Scientist: The target is the DUF2262 domain-containing protein from Clostridium.

Target sequence: MESIIIEDNLMGKLQYKKENWNKIDPIKYYLNNEEKSIIIEIDIQNGEATEYELGIGGWEADDFDDDELDRHEEYKKQVKFMYKKYIELFSETIKLVRDIIIEDYNTFIQETSKEEVIRIIGEENYKCIANNKDKVFDLITLQKATIFNKRIRIIGECKWYINNEFGINLWKDDSYNIGNLDTIY

Starting minibinder: MDREKARAVERILRRSEPSIGPVHVEVIREKLREGRMSLEEAGVLAILMRILENNADREQAEQLSAIKRALRDDRIDPEEARRRLLELLATL

Co-folded model of the target and the binder:
């Protein structure tokens, strides 16, 4: 499918890619003093597809009833709420993410022998972070955030996870989990 | 084989990937190819997993992830996965 671009009043210019909507311009962020970019993916179709596919194309094709239409509209409202909360004020989201990552690093060094920590992240990094905790963010890159109706999933790279792959789910009450992709998916 | 149903299920799988993860979508595709899962089972499992991903709180999401991993690792079959997903859905 060629690049379809729409403009949403809240979310701006969106491009259709890989079965989802993506903001055309990545959002800039700072975990430390380095500017990086994160791709924002918005899952409007997941709720719509569920309702339509059950009713139209699968194994029973019926028109939506009023309850299905209400759930669809509620899904869209919830996605927009999550966008406002976590994306419009992305610097606030980053403050939360920083705290989550620091806590996860502290758990990692508490649960892993010093020898193994040094093997995994390197001695120079281990020493630098011990002298300045903010140096932990040199080991992190946030790559993509996906907005759902009840959570945002951030995925990226983190040196103390297998294959350097990790992620964070955030729910609207700021509860969260963090871990490798087996934890996050 | 119903070609329209197969295309619809594949569309469901592609659309579900952001929610349930690429590994778990591929688990469903592999079981379909091997004849260990019907088109109806694949569509139902993908939809149930997507609904749960979208509506679960943190604890429910952890239970959902465990069910997905159990299916991936062949510790449960598709019928048992469906049963557990329906059980979890009832708690929403």
């Amino acid at each position: 499918m060629e690049s379809i671009i729409i403009e949403d009043n809240l979310m701006g210019k969106l491009q259709y890619k890989k079965e989802n909507w993506n903001k055309i311009d990545p959002i800039k962020y700072y975990l430390n003093n380095e500017e990086k970019s994160i791709i924002i993916e918005i899952d409007i179709q997941n709720g719509e597809a569920t309702e339509y596919e059950l009713g139209i194309g699968g194994w029973e094709a019926d028109d939506f009833d009023d309850d299905e239409l209400d759930r669809h509209e509620e899904y869209k409202k919830q996605v927009k709420f999550m966008y406002k909360k976590y994306i419009e004020l992305f610097s606030e989201t980053i403050k939360l993410v920083r705290d989550i990552i620091i806590e996860d690093y502290n758990t990692f060094i508490q649960e892993t022998s010093k020898e193994e920590v040094i093997r995994i992240i390197g001695e120079e990094n281990y020493k630098c972070i011990a002298n300045n905790k903010d140096k932990v963010f040199d080991l992190i890159t946030l790559q993509k955030a996906t907005i759902f109706n009840k959570r945002i999933r951030i995925i990226g790279e983190c040196k103390w996870y297998i294959n350097n792959e990790f992620g964070i789910n955030l729910w609207k009450d700021d509860s969260y989990n963090i871990g490798n992709l087996d934890t996050i998916y | 084989m119903d070609r329209e149903k197969a295309r619809a299920v594949e569309r469901i799988l592609r659309r579900s990937e952001p929610s349930i993860g690429p590994v778990h979508v591929e688990v469903i595709r592999e079981k379909l190819r091997e004849g260990r899962m019907s088109l109806e089972e694949a569509g139902v499992l993908a939809i149930l997993m997507r609904i749960l991903e979208n509506n679960a709180d943190r604890e429910q999401a952890e239970q959902l992830s465990a069910i997905k991993r159990a299916l991936r690792d062949d510790r449960i079959d598709p019928e048992e996965a469906r049963r557990r997903l329906l059980e979890l859905l009832a708690t929403l």

Colleague: Every structure and every effect on binding here is a computational prediction, not a measurement.

Scientist: What do the binder mutations R11M, S19H and N55M do?

Colleague: The variant comes out behind in the prediction. His19 hydrogen-bonds to target Asp43, where serine bonded to Asn46. Met55 adds a backbone bond to target Lys150, and Met11 loses a faint contact with target Glu53. These exchanges don't clearly explain the setback.

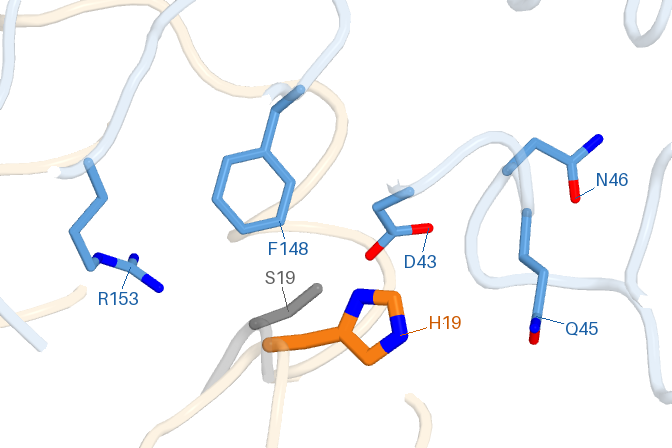
S19H near target Asp43, Asn46 and Phe148, with the old side chain gray, the new one orange and the target's residues blue. Each close-up shows one of several predicted models, with close polar atoms joined by dashes; the text counts only contacts that most of the models share.

Scientist: And G43A, I47V and E53K, in the binder's third helix?

Colleague: The prediction is essentially unchanged, so the starting design remains the incumbent. Binder Glu53 forms salt bridges with target Arg151 and Arg153. Lysine forfeits them and puts a positive charge beside Arg151, but bonds to the backbone of target Ile184 and Tyr185. That may compensate, as may Val47 settling against target Glu53.

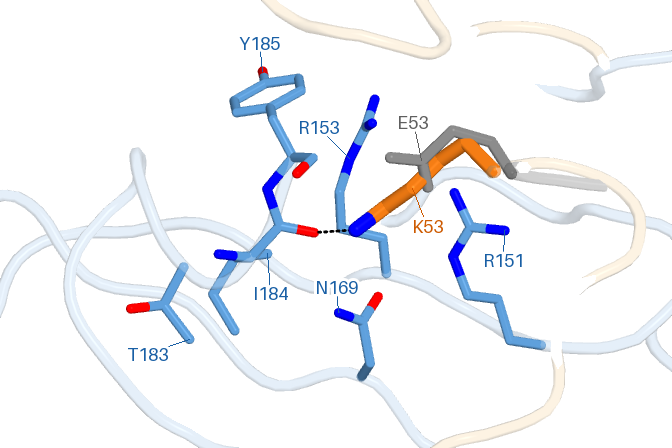
E53K with target Arg151, Arg153, Ile184 and Tyr185.

Scientist: How about S19V, N54S and A56P?

Colleague: That variant is strongly disfavored by the calculation, with no reliable placement on the target. Valine removes the hydroxyl of binder Ser19, and proline lacks the backbone NH that Ala56 may use in bonding to target Trp171. Either could matter, as could shortening Asn54.

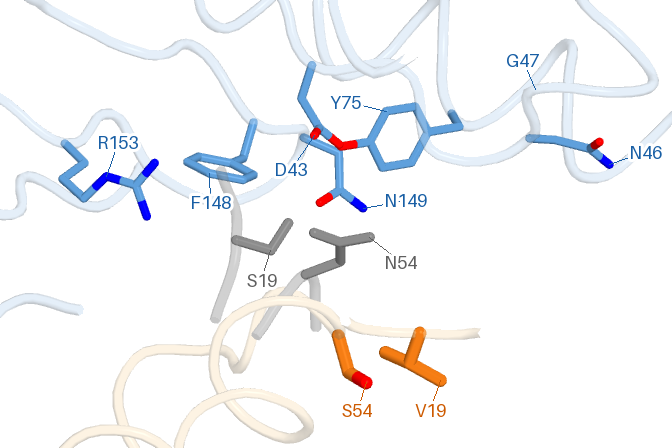
N54S and S19V with target Asp43, Asn46, Tyr75 and Phe148.

Scientist: What happens with G21Q and R58H?

Colleague: The modelled interface deteriorates sharply, and the binder shifts. His58 keeps arginine's packing against target Trp171 and Tyr176 and adds a bond to Ser175, while Gln21 rests on target Leu181 and Tyr185. These gains don't explain the result, though the binder's loop may need glycine's flexibility.

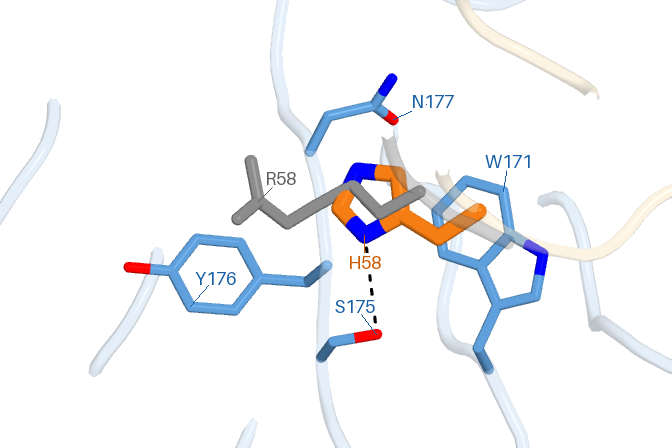
R58H with target Trp171, Ser175 and Tyr176.

Scientist: What about I47M, N54R and R69K?

Colleague: It is about level with the incumbent, which stays. Where asparagine only grazed the target, Arg54 lies against Tyr75 and Phe148 and pairs with Asp43. However, Lys69 loses arginine's bond to the backbone of target Asp182, and binder Ser65 loses its bond to target Tyr185. The gains and losses may cancel.

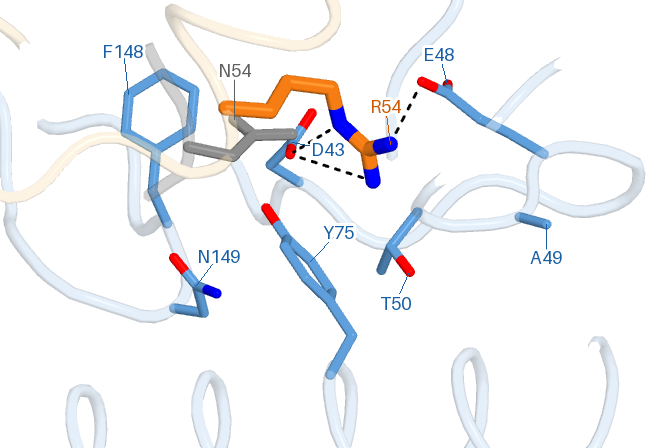
N54R with target Asp43, Tyr75 and Phe148.

Scientist: What comes of P18S and A56S?

Colleague: This variant is predicted to bind better and becomes the incumbent. Ser18 keeps proline's backbone bond to target Arg153 and adds hydrogen bonds to Asn20 and Glu41, so a small hydroxyl seems to suit this polar patch. Binder Ser19 now packs against target Phe148. Ser56 preserves the backbone bond to target Trp171, and its contribution can't be separated.

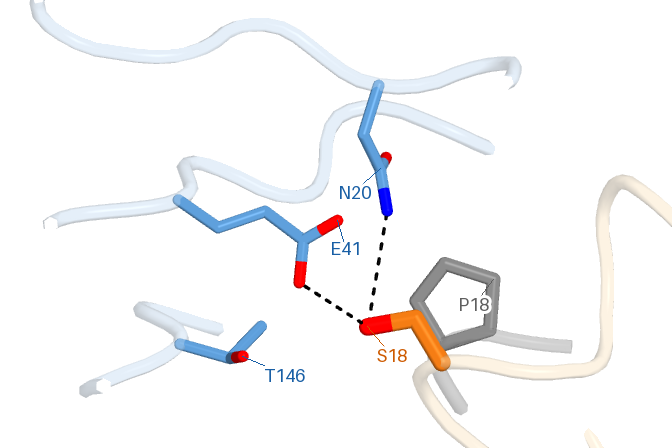
P18S with target Asn20, Glu41 and Thr146.

Scientist: On that background, what do I12Q, S19D and N55T do?

Colleague: They put the variant far behind in the prediction. Asp19 keeps serine's contacts but brings a negative charge close to target Asp43, a plausible source of repulsion. Thr55 also loses asparagine's bond to target Asn149, and Gln12 gives up a marginal contact with target Trp59.

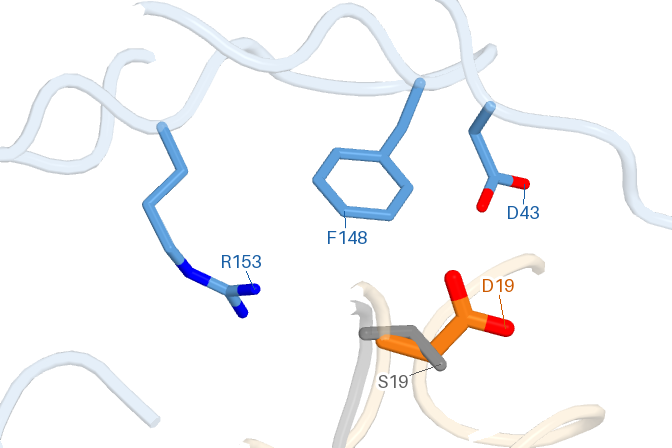
S19D with target Asp43, Phe148 and Arg153.

Scientist: And S19A, R50H and R58L?

Colleague: The modelled interface improves, making this the incumbent. Ala19 retains the contacts with target Phe148 and Arg153, so the hydroxyl appears dispensable. His50 hydrogen-bonds to target Asp43, whereas arginine only brushed Asn46 and Glu48. Leu58 extends the packing from target Trp171 to Tyr176 and Asn177, a reasonable setting for a hydrophobic side chain. Any of the three may contribute.

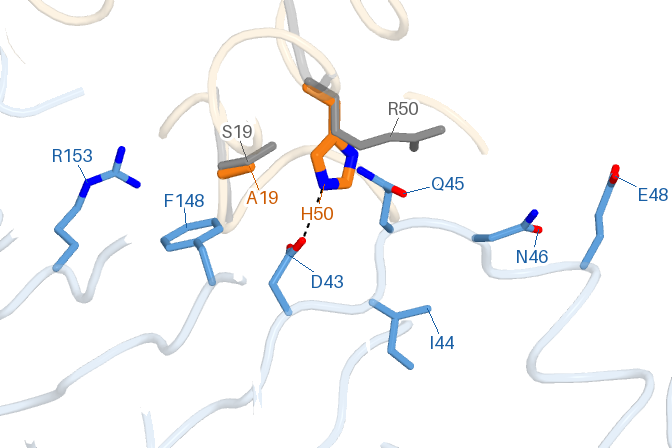
S19A and R50H with target Asp43, Asn46, Phe148 and Arg153.

Scientist: How do G21L and E62Y fare?

Colleague: The variant is far inferior by the score and has no dependable docked arrangement. Binder Gly21 and Glu62 only skim target Tyr185 and Asn177, respectively, so the old contacts explain little. Both replacements add bulk, and this is another large setback involving the loop glycine.

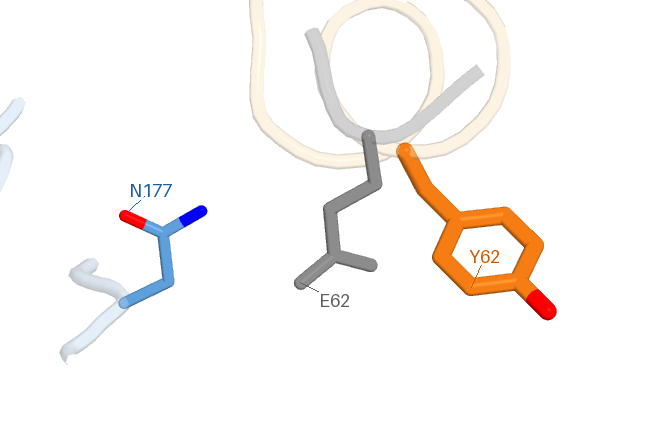
E62Y near target Asn177, with the variant laid onto the incumbent's pose.

Scientist: What about E62P with R72K?

Colleague: Predicted binding is worse. Lys72 keeps arginine's salt bridge to target Asp182. Pro62 loses a slight contact with target Asn177, and binder Leu58 comes off target Tyr176. Proline may disturb the fourth helix, which carries all three binder residues.

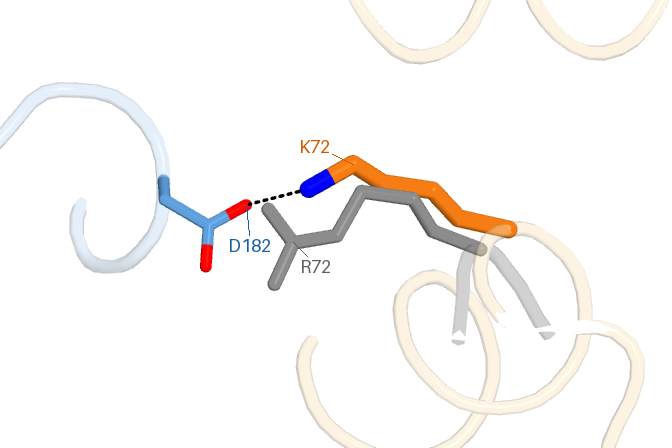
R72K with target Asp182.

Scientist: And A19D with E62A?

Colleague: The calculation disfavors it heavily. Asp19 again sits near target Asp43, and binder His50 loses its bond to that residue. Ala62 gives up only a fleeting contact. The recurrence supports charge repulsion as an explanation, although aspartate is never tested alone.

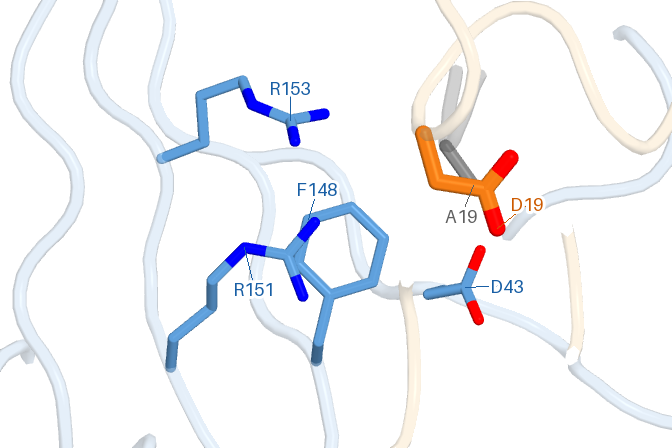
A19D with target Asp43, Phe148 and Arg153.

Scientist: What do A19I, A61M and R72Y give?

Colleague: The variant falls far behind, with no trustworthy pose predicted. Binder Ala19 and Ala61 sit against target Phe148 and Trp171, respectively, where larger side chains may not fit. Tyrosine also cannot reproduce the salt bridge from binder Arg72 to target Asp182.

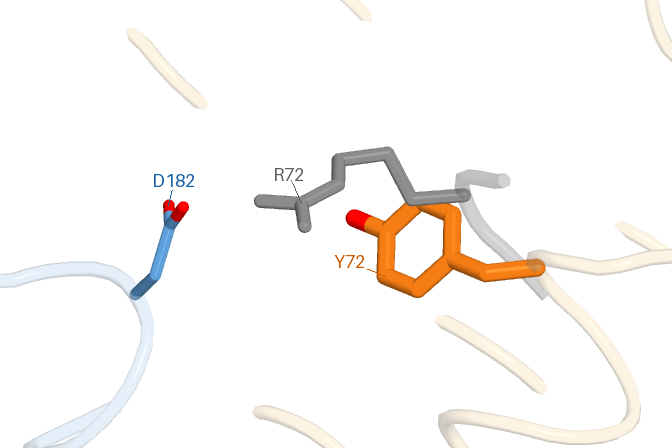
R72Y near target Asp182, with the variant laid onto the incumbent's pose.

Scientist: How about S18D, E53Q and N54E?

Colleague: It is predicted to bind much worse. Asp18 places its charge near target Glu41, and Glu54 does likewise near target Asp43. Neutral Gln53 loses the salt bridges to target Arg151 and Arg153. The variant thus adds acids beside acids and removes one from a basic patch, and each change could hurt.

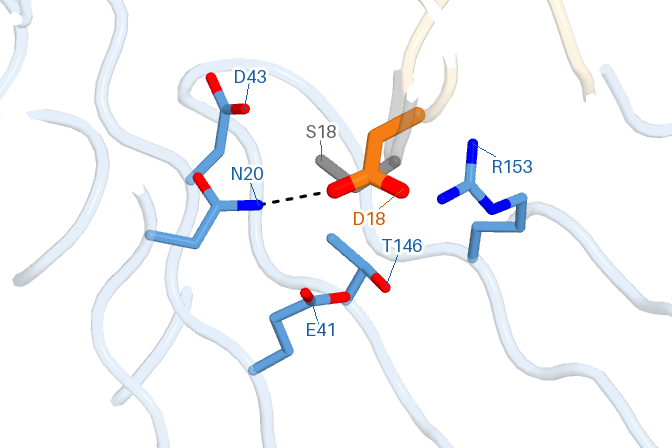
S18D with target Asn20, Glu41, Asp43 and Arg153.

Scientist: And N54D, E62D and R69S?

Colleague: Here the modelled interface deteriorates severely. Asp54 bonds to target Gln45 but gives up asparagine's contacts with Tyr75 and Asn149 and approaches the like charge of Asp43. Ser69 appears too short to reach target Asp182 as arginine did. Asp62 remains peripheral, so the other mutations are the likelier causes.

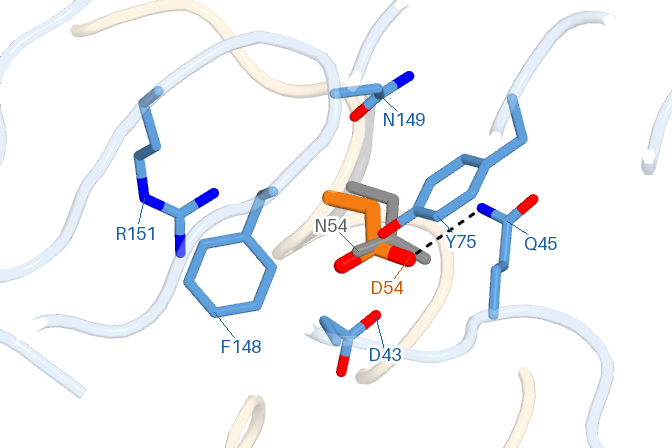
N54D with target Asp43, Gln45, Tyr75 and Asn149.

Scientist: What happens with R15H, E53K and S65L?

Colleague: The variant is far inferior by the score. The binder moves, and none of the new residues holds a stable contact. Gone are Arg15's salt bridges to target Glu19 and Glu51, binder Glu53's to the target arginines, and Ser65's bonds to the target's C-terminal backbone. E53K was tolerated earlier in different company, so the combined losses may be what matters.

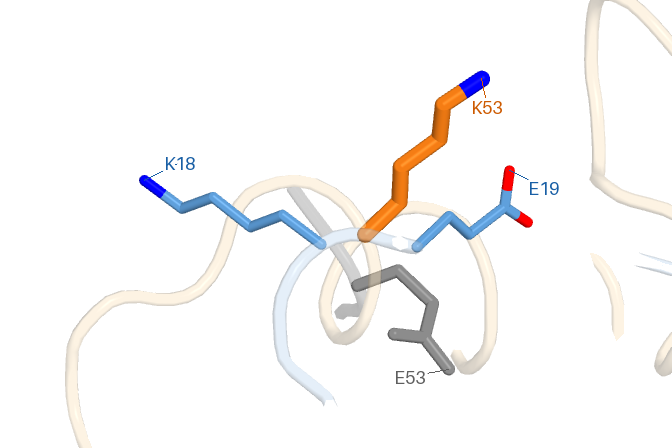
E53K with target Lys18 and Glu19, and the old binder laid onto the new pose.

Scientist: What about R14F, L48R and N54Q?

Colleague: It comes out ahead in the prediction and becomes the incumbent. Gln54 keeps the packing on target Tyr75, adds Phe148, and bonds to Asp43 and the Gln45 backbone, probably helped by its longer, neutral side chain. Arg48 forms a salt bridge with target Glu51, where leucine made no lasting contact. Phe14 trades a salt bridge with target Glu19 for packing against Lys18. The credit can't be divided.

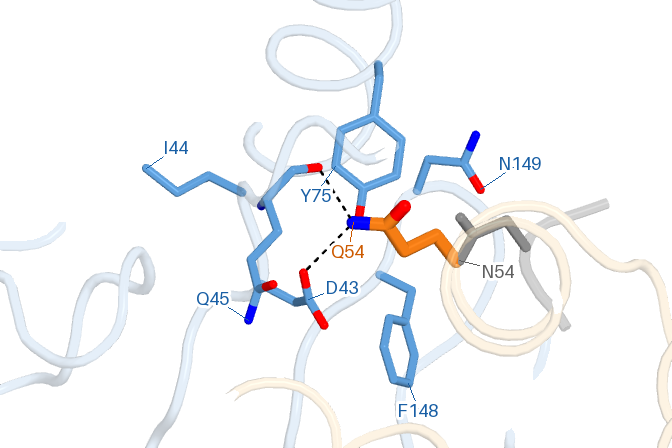
N54Q with target Asp43, Gln45, Tyr75 and Phe148.

Scientist: And V44L, Q54N and L58R?

Colleague: The calculation disfavors that variant. Of glutamine's contacts, Asn54 retains only target Tyr75, consistent with reach mattering here. Leu44 loses valine's packing on target Ile56, and binder Ile12 comes away from target Thr50 and Leu54. Arg58 still lies against target Trp171 and bonds to the Tyr176 backbone, so its effect is unclear.

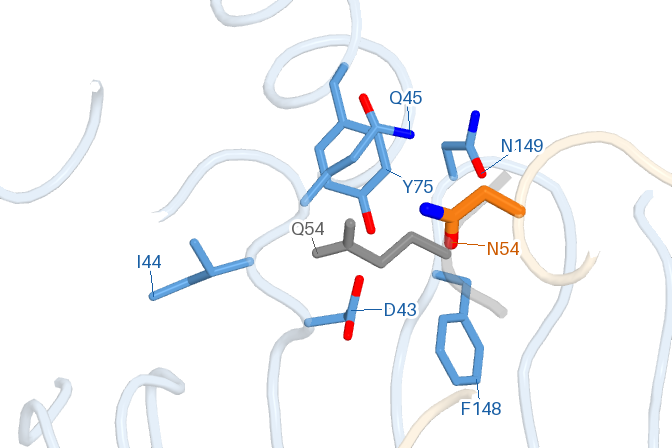
Q54N with target Asp43, Gln45, Tyr75 and Phe148.

Scientist: Which design is best overall?

Colleague: The incumbent, carrying R14F, P18S, S19A, L48R, R50H, N54Q, A56S and R58L. It is predicted to bind far better than the starting design, with a confidently modelled interface.

Final sequence: MDREKARAVERILFRSESAIGPVHVEVIREKLREGRMSLEEAGVLAIRMHILEQNSDLEQAEQLSAIKRALRDDRIDPEEARRRLLELLATL

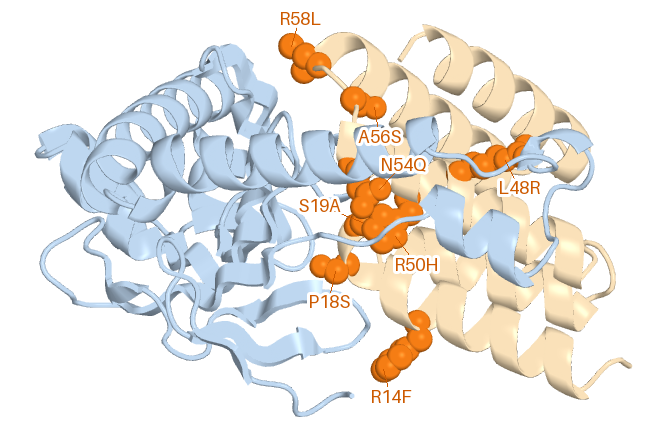
The final complex, with the target pale blue, the binder pale orange and the side chains that differ from the start as orange spheres.

Scientist: So what does this target want from a binder?

Colleague: The predictions favor neutral hydrogen-bonding side chains around target Glu41 and Asp43, supplied by binder Ser18, His50 and Gln54. Position 19 seems to need something small, alanine or serine, against target Phe148.

Complementary charges surround that center. Binder Arg11 and Arg15 meet target Glu19, Arg48 meets target Glu51, and Arg72 meets target Asp182. Binder Glu53 pairs with target Arg151 and Arg153, although one variant tolerates its loss.

Binder Leu58 and Ala61 provide nonpolar packing on target Trp171, as Ile12, Pro22 and Val44 do on target Leu54, Tyr185 and Ile56, respectively. Binder Ser65 and Arg69 hydrogen-bond to the target's C-terminal backbone.

The calculations argue against acids at binder positions 18, 19 and 54, larger side chains at 19, replacing Gly21, and proline at 56 or 62. Because every variant combines mutations, these preferences remain inferences.